# A minibinder against a winged helix-turn-helix protein from Amycolatopsis

The starting design was a 70-residue minibinder, two strands with a helix between them, set against a winged helix-turn-helix domain-containing protein from Amycolatopsis. Every structure and binding outcome here is a prediction, with no measured affinity behind it.

Target: MTRAMPRARVELTFAIRVDADHERAAGIAARVATAVQNAVGDCPEPGEVLLFEVPPPTVRPTVERPLRLHVPSRRALLHGEALDFTRLEFDLLLYLATHPDRVLDRETLLREVWELPGTVGGRTVDVHVRKIRGKLEPVIAPITTVRGVGYRFDGADQVDVELADAGHRPLATVTAVG

Starting binder: PSAGLLVTITVPARDPGEPVAEVLRRADRVDRLVLDTVARVVEDARRRAGARPGDPGATARVRVHYRVSQ

Co-folded model of the target and the binder:
């Protein structure tokens, strides 16, 4: 029988802190929660929305995963320290990280990451995986070799893929006139 | 005083073949939608409170993290 194929997903976690006088902060936060739920629910882009209200964040609202891939700048950070990846090393890592838990054979990786299969064989994939491992394995080992088949990314819980910088300045600030 | 929210939004691929770059672009639009929405609610709250001497008004700070998974 046909089994459903896994789909990639991007999970966004927003930590929102509202500062206001007296008890108004909680009321504003509740309105934010309702408004976000309504806006995202009406948007044709997302497939699913899970919204949770929790106690105010204390210091750092989330714990960052060890590997961060910043897509707009094409930077990889391991515990906040930038890794020096070539373009193909970054592209291969990103492709693997966004197709976790399934075995990708070398031909697929050549086709999807390298533009042409012509003059390059599967050994090129192996060399690039080795280079990526050399840079990650002091800390994490997210890429598994499936002997005779290809590679599987097992580190989905160890990587954050970022489209935009975290942390924003206050969205509504008024200058007080003394 | 402050109040906090932790909001998780999952943007799944539309089908198993959708490229990850497209899913990430859709996630970026959701990110912008959330930020715009927070801004509108907070600004409305500031307007309802009025501009009074000594009233600090209302502000919001937002931090976002992305995680790719299956």
């Amino acid at each position: 029988m046909t089994r459903a194929m896994p789909r990639a997903r991007v999970e966004l976690t927003f930590a929102i802190r509202v500062d206001a006088d007296h008890e108004r902060a909680a009321g504003i936060a509740a309105r934010v929660a309702t408004a976000v739920q309504n806006a995202v629910g009406d948007c044709p882009e997302p497939g699913e929305v899970l919204l949770f209200e929790v106690p105010p964040p204390t210091v750092r609202p989330t714990v960052e995963r060890p590997l961060r891939l910043h897509v707009p700048s094409r930077r990889a950070l391991l515990h906040g320290e930038a890794l020096d990846f070539t373009r193909l090393e970054f592209d291969l890592l990103l492709y693997l990280a966004t197709h976790p838990d399934r075995v990708l054979d070398r031909e697929t990786l050549l086709r999807e990451v390298w533009e042409l299969p012509g003059t390059v064989g599967g050994r090129t994939v192996d060399v690039h995986v080795r280079k990526i491992r050399g840079k990650l394995e002091p800390v994490i080992a997210p890429i598994t070799t499936v002997r005779g088949v290809g590679y599987r990314f097992d580190g989905a819980d160890q990587v954050d893929v970022e489209l935009a910088d975290a942390g924003h300045r206050p969205l509504a600030t008024v200058t007080a006139v003394g | 005083p402050s109040a906090g929210l932790l909001v998780t939004i999952t943007v799944p691929a539309r089908d198993p073949g959708e490229p990850v770059a497209e899913v990430l672009r859709r996630a970026d639009r959701v990110d912008r939608l959330v930020l715009d929405t927070v801004a509108r609610v907070v600004e409305d709250a500031r307007r309802r409170a009025g501009a009074r001497p000594g009233d600090p008004g209302a502000t919001a700070r937002v931090r976002v993290h992305y995680r790719v998974s299956q």

The binder's strands flanked the target's strand from Arg9 to Asp19, pairing with it through backbone hydrogen bonds. Its helix lay across the target's Val10, Leu12 and Phe14 and along the target helix bearing Val32, Val36 and Val40. Each step tested a mutation against the baseline, the best design up to that point.

## The helix end and the first strand

Taken on its own, R48A appeared binding-neutral in the prediction. Arg48, at the end of the binder's helix, had sat near the target's Arg31, and alanine made no steady contact. The binder's Arg26 also gained a salt bridge to the target's Glu45. Any repulsion between the arginines was probably mild, and the baseline stayed as it was.

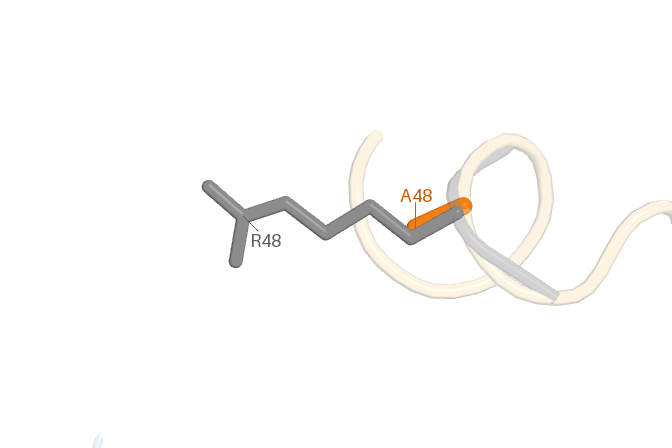
R48A, with the old side chain gray and the new one orange; target residues are blue in the close-ups, though none is near enough to appear here. Each close-up shows one of several predicted models, with close polar atoms joined by dashes; the discussion ignores those that don't recur across predictions.

Under T8L, the modelled interface became stronger. Thr8, in the binder's first strand, had rested against the target's Glu11. Leucine instead packed against the target's Phe52 and made a backbone hydrogen bond with its Leu50. The binder's Gly4 and Leu6 gained backbone bonds to the target's Val54 and Phe52, with Leu6 trading side-chain contact with the target's Ala15 for Phe52. A hydrophobic side chain suits an aromatic neighbour, and it plausibly helped a second target strand settle along this edge. T8L became the baseline.

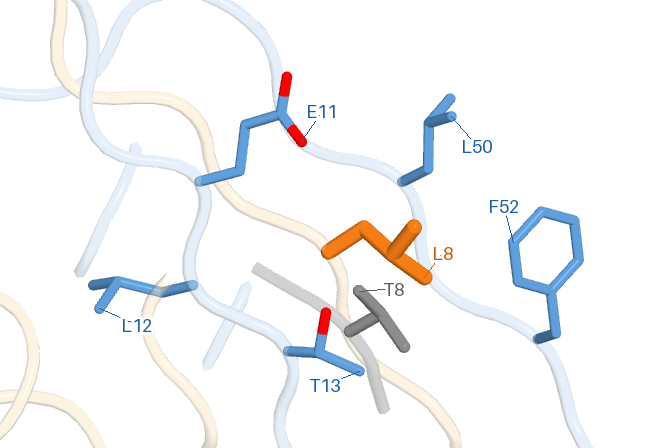
T8L with the target's Glu11, Leu50 and Phe52.

## Along the second strand

The predicted effect of V62I was that binding got neither stronger nor weaker. Valine and isoleucine at this position in the binder's second strand both lay against the target's Ile16. The extra carbon apparently found nothing useful to add, and the mutation was not kept.

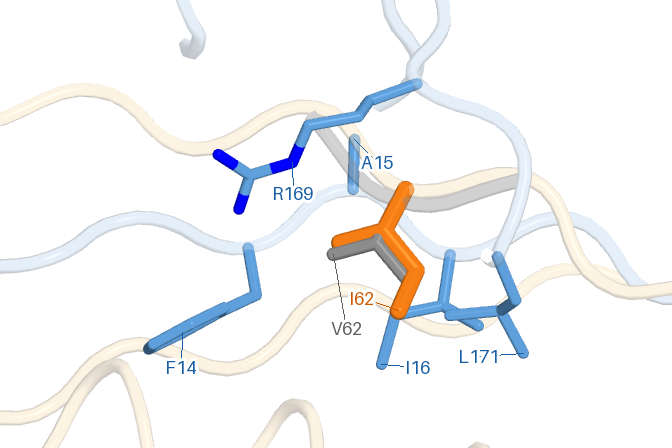
V62I with the target's Phe14, Ala15 and Ile16.

S69I was predicted to be binding-neutral. Near the end of the same strand, the binder's Ser69 had hydrogen-bonded to the target's Arg9 and Glu11. Isoleucine packed against both and retained the backbone bond to Arg9, while the pose shifted. Polar contacts seem to have been exchanged for packing of similar worth, so serine stayed.

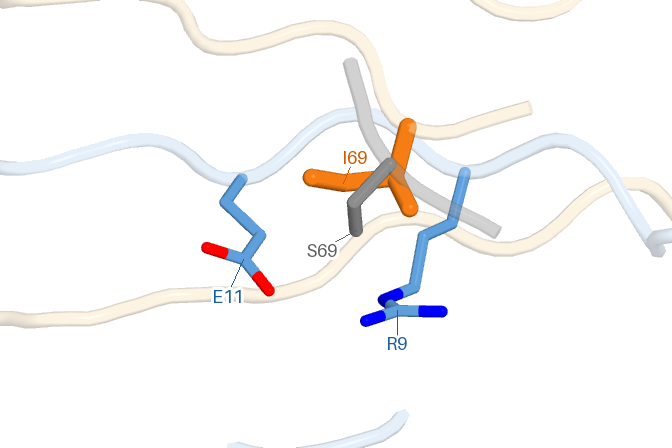
S69I with the target's Arg9 and Glu11.

With R61T applied to the binder, predicted binding stayed flat. In this baseline, Arg61 of the second strand engaged the target only through a backbone bond to Arg17, which threonine made too. The binder's Leu8 picked up contacts with the target's Thr13 and Leu50, but there was no net advantage, and arginine remained.

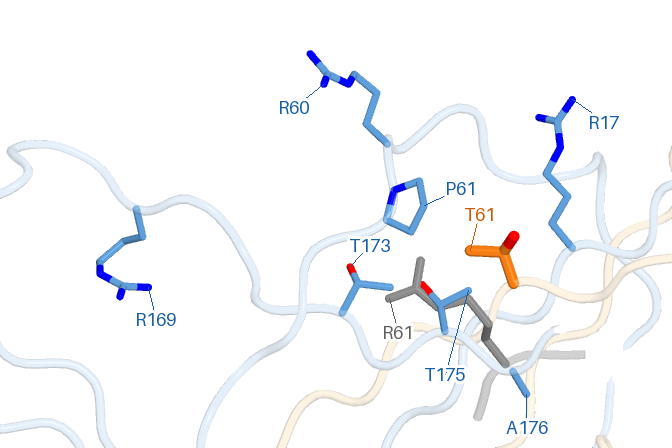
R61T with the target's Arg17, Arg60 and Pro61.

## The helix face and the loop before it

Taken on its own, V30K appeared to disfavor binding strongly in the model. Val30 of the binder's helix had nestled against the target's Leu12, Glu45 and Pro46. Lysine reached the backbone of Glu45 and lay against the target's Gly47, but gave up Leu12 and Pro46.

The pose moved and the first strand slipped two residues in register: the binder's Pro1, Ala3 and Leu5 now paired with the target's Val18, Ile16 and Phe14 instead of Ala20, Val18 and Ile16. A long, charged side chain probably could not fit where the compact valine had, and it was discarded.

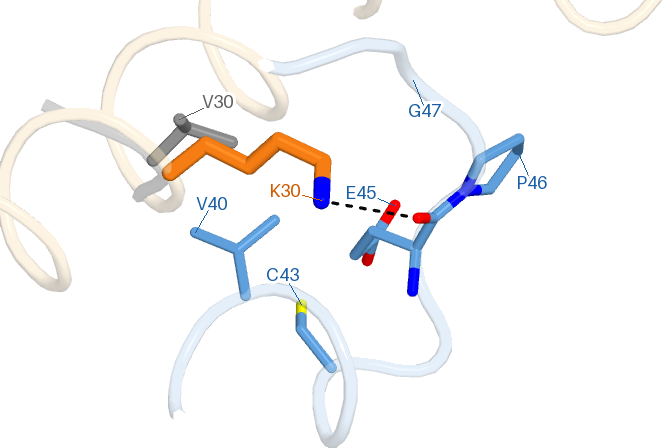
V30K with the target's Glu45, Pro46 and Gly47.

Under A13N, the computed interface became neither stronger nor weaker. This binder loop residue kept its backbone bond to the target's Ala8 and added some packing there, while the binder's Pro16 lost touch with the target's Arg7. The amide found no hydrogen-bond partner on the target, and the baseline was unchanged.

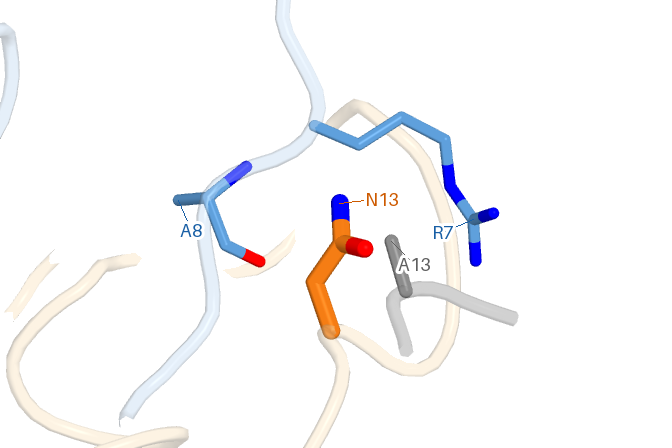
A13N with the target's Arg7 and Ala8.

## The middle of the second strand

The predicted effect of V64I was stronger binding. The binder's Val64 had packed against the target's Phe14; isoleucine held that contact and also reached the target's Thr98 and Pro100. The binder's Leu24 came against the target's Arg102, although a few contacts elsewhere lapsed, including one between the binder's Ala27 and the target's Leu12.

Isoleucine keeps the β-branching that suits a strand, and here its extra carbon seems to have bridged two separate stretches of the target. The baseline became T8L+V64I.

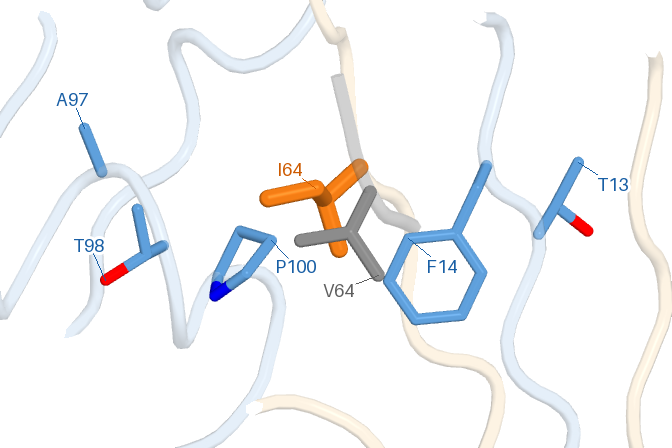
V64I with the target's Phe14, Thr98 and Pro100.

## The helix and the loop after it

A39Q was a predicted loss for binding. Ala39 on the binder's helix had only grazed the target's Leu163. Glutamine packed against it, while the binder's Glu43 lost contact with the target's Asp165. A larger polar group beside leucine may have displaced this stretch of the target, so alanine was retained.

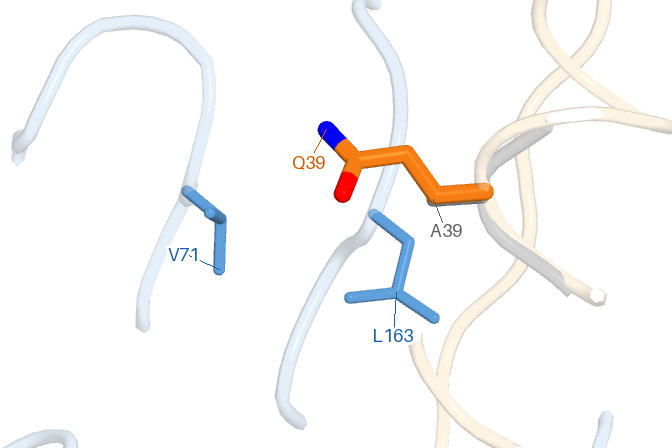
A39Q with the target's Val71 and Leu163.

When G54R was applied to the binder, predicted binding went down. Neither residue at this loop position touched the target steadily. Yet the pose shifted, and the binder's Leu24 and Asp28 lost their hold on the target's Arg102, with Asp28 also leaving the target's His99. The local contacts do not explain this; perhaps the loop needed backbone angles that glycine adopts most easily. Glycine stayed.

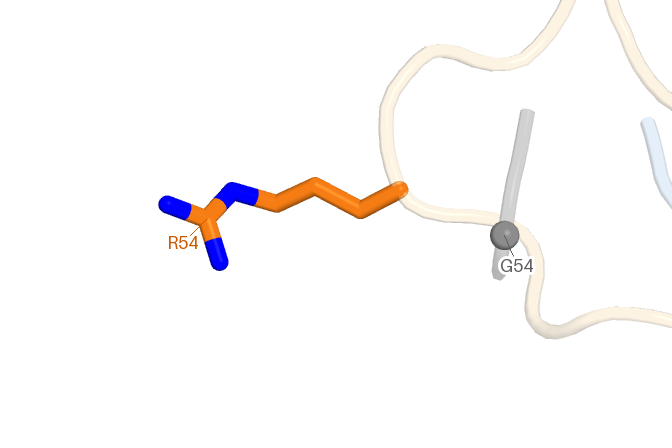
G54R, with no target residue near enough to be drawn.

Taken on its own, V30L appeared to disfavor binding sharply in the prediction. Leucine in the binder's helix touched the target's Cys43 in place of Leu12, Glu45 and Pro46. The pose shifted, the binder's Ile9 moved from the target's Val40 and Pro46 toward Leu12 and Phe14, and the binder's Thr10 lost its backbone bond to the target's Gly47. Since lysine and leucine both fared badly, size and shape probably mattered beyond charge. Valine was kept.

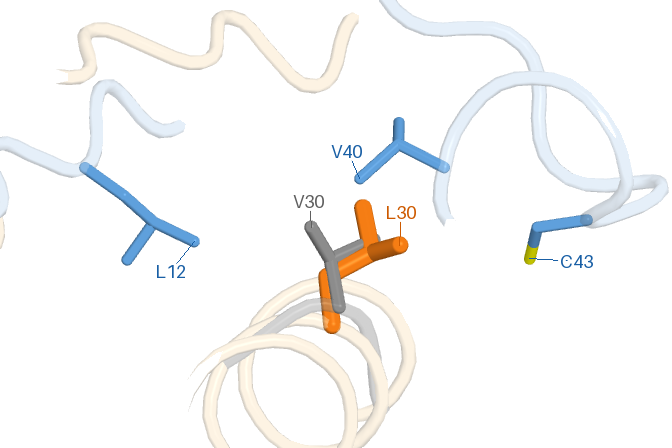
V30L with the target's Leu12, Val40 and Cys43.

## Charged positions around the interface

Under R61Q, the modelled interface became weaker. In the T8L+V64I baseline, the binder's Arg61 formed salt bridges with the target's Glu64, Asp160 and Glu162, despite the target's Arg17 and Arg68 nearby. Glutamine preserved the backbone bond to Arg17 and touched the target's Val59, but lost the bridges.

That would reconcile this result with the neutral R61T, tested when arginine had no such partners: the charge seems to have mattered only once the acidic patch was engaged. Arginine stayed in the baseline.

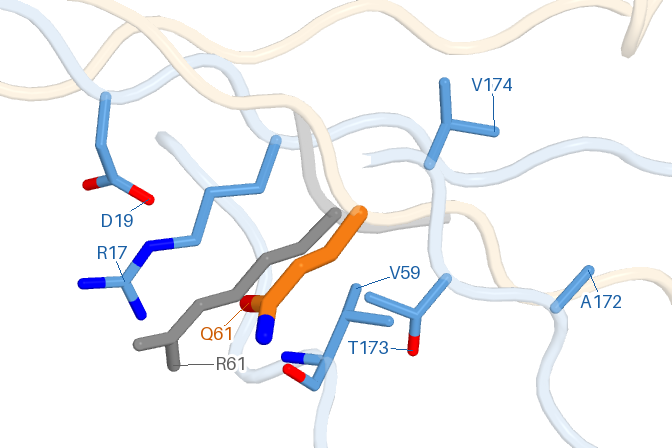
R61Q with the target's Arg17, Asp19 and Val59.

The expected effect of R48Q was no real change in binding. At the end of the binder's helix, glutamine replaced the like-charge approach to the target's Arg31 with a hydrogen bond. As with alanine, this brought no clear benefit, suggesting that the position contributed little. It was not adopted.

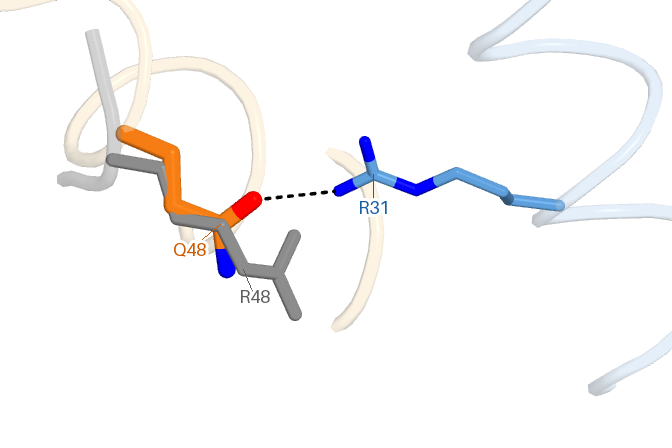
R48Q with the target's Arg31.

D28R was a computed loss for binding. Asp28 on the binder's helix had packed against the target's His99 and formed a salt bridge with its Arg102. Arginine made no steady target contact, and the binder's Asp31 and Leu35 came away from the target's Phe14. Reversing the charge presumably turned attraction into repulsion and loosened the helix, so aspartate remained.

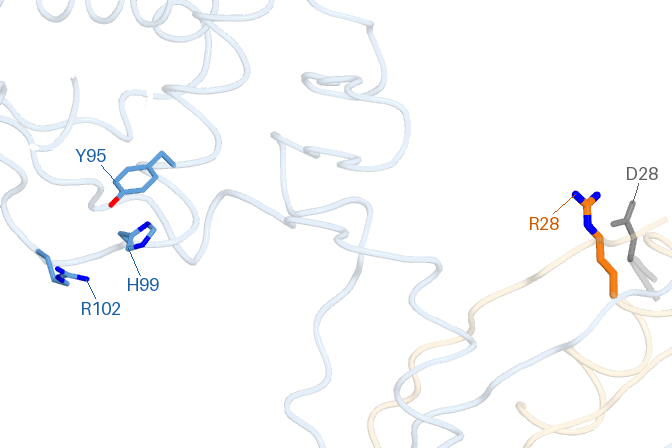
D28R with the target's Tyr95, His99 and Arg102.

With R67T applied to the binder, binding was predicted to go down. Arg67 in the second strand had lain along the target's Glu11 and made a salt bridge to it. Threonine, short and uncharged, kept only the backbone bond. The lost side-chain pairing was the probable cause, and the mutation was dropped.

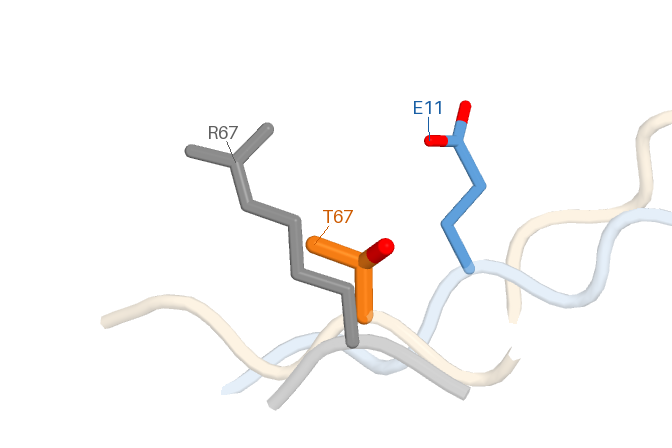
R67T with the target's Glu11.

## The resulting complex

The best design overall was T8L+V64I, predicted to bind far better than the start, with a confidently modelled interface.

Final binder: PSAGLLVLITVPARDPGEPVAEVLRRADRVDRLVLDTVARVVEDARRRAGARPGDPGATARVRIHYRVSQ

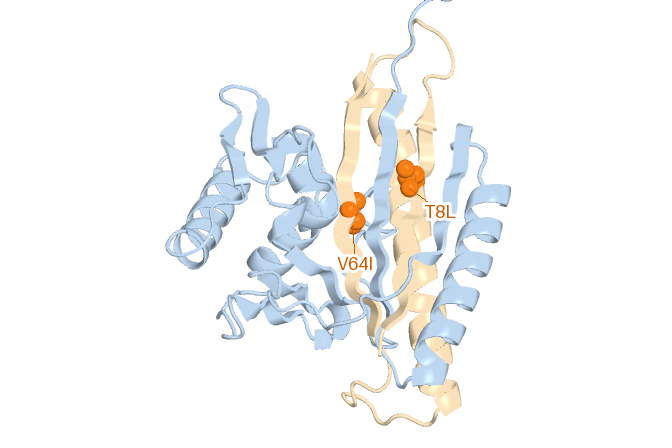
The final complex, with the target pale blue, the binder pale orange and the side chains changed by T8L+V64I as orange spheres.

## What this target wants

The predictions favor a binder whose strands pair along both sides of the target's Arg9 to Asp19 strand, with further pairing around the target's Leu50 to Val54 and Val161 to Leu163. On that frame they favor well-fitted hydrophobic side chains: leucine at binder position 8 against the target's Phe52, isoleucine at 64 reaching the target's Phe14, Thr98 and Pro100, and a compact valine at 30 against the target's Leu12 and Pro46.

They also favor matched charges: the binder's Asp28 facing the target's Arg102, its Arg67 facing the target's Glu11, and its Arg61 wherever the target's Glu64, Asp160 and Glu162 are within reach. Binder positions 13, 48, 62 and 69 tolerated the substitutions tried. The changes to avoid, on these predictions, are breaking those charge pairs, putting glutamine at binder position 39 or arginine in place of its Gly54, and above all placing a larger side chain at position 30.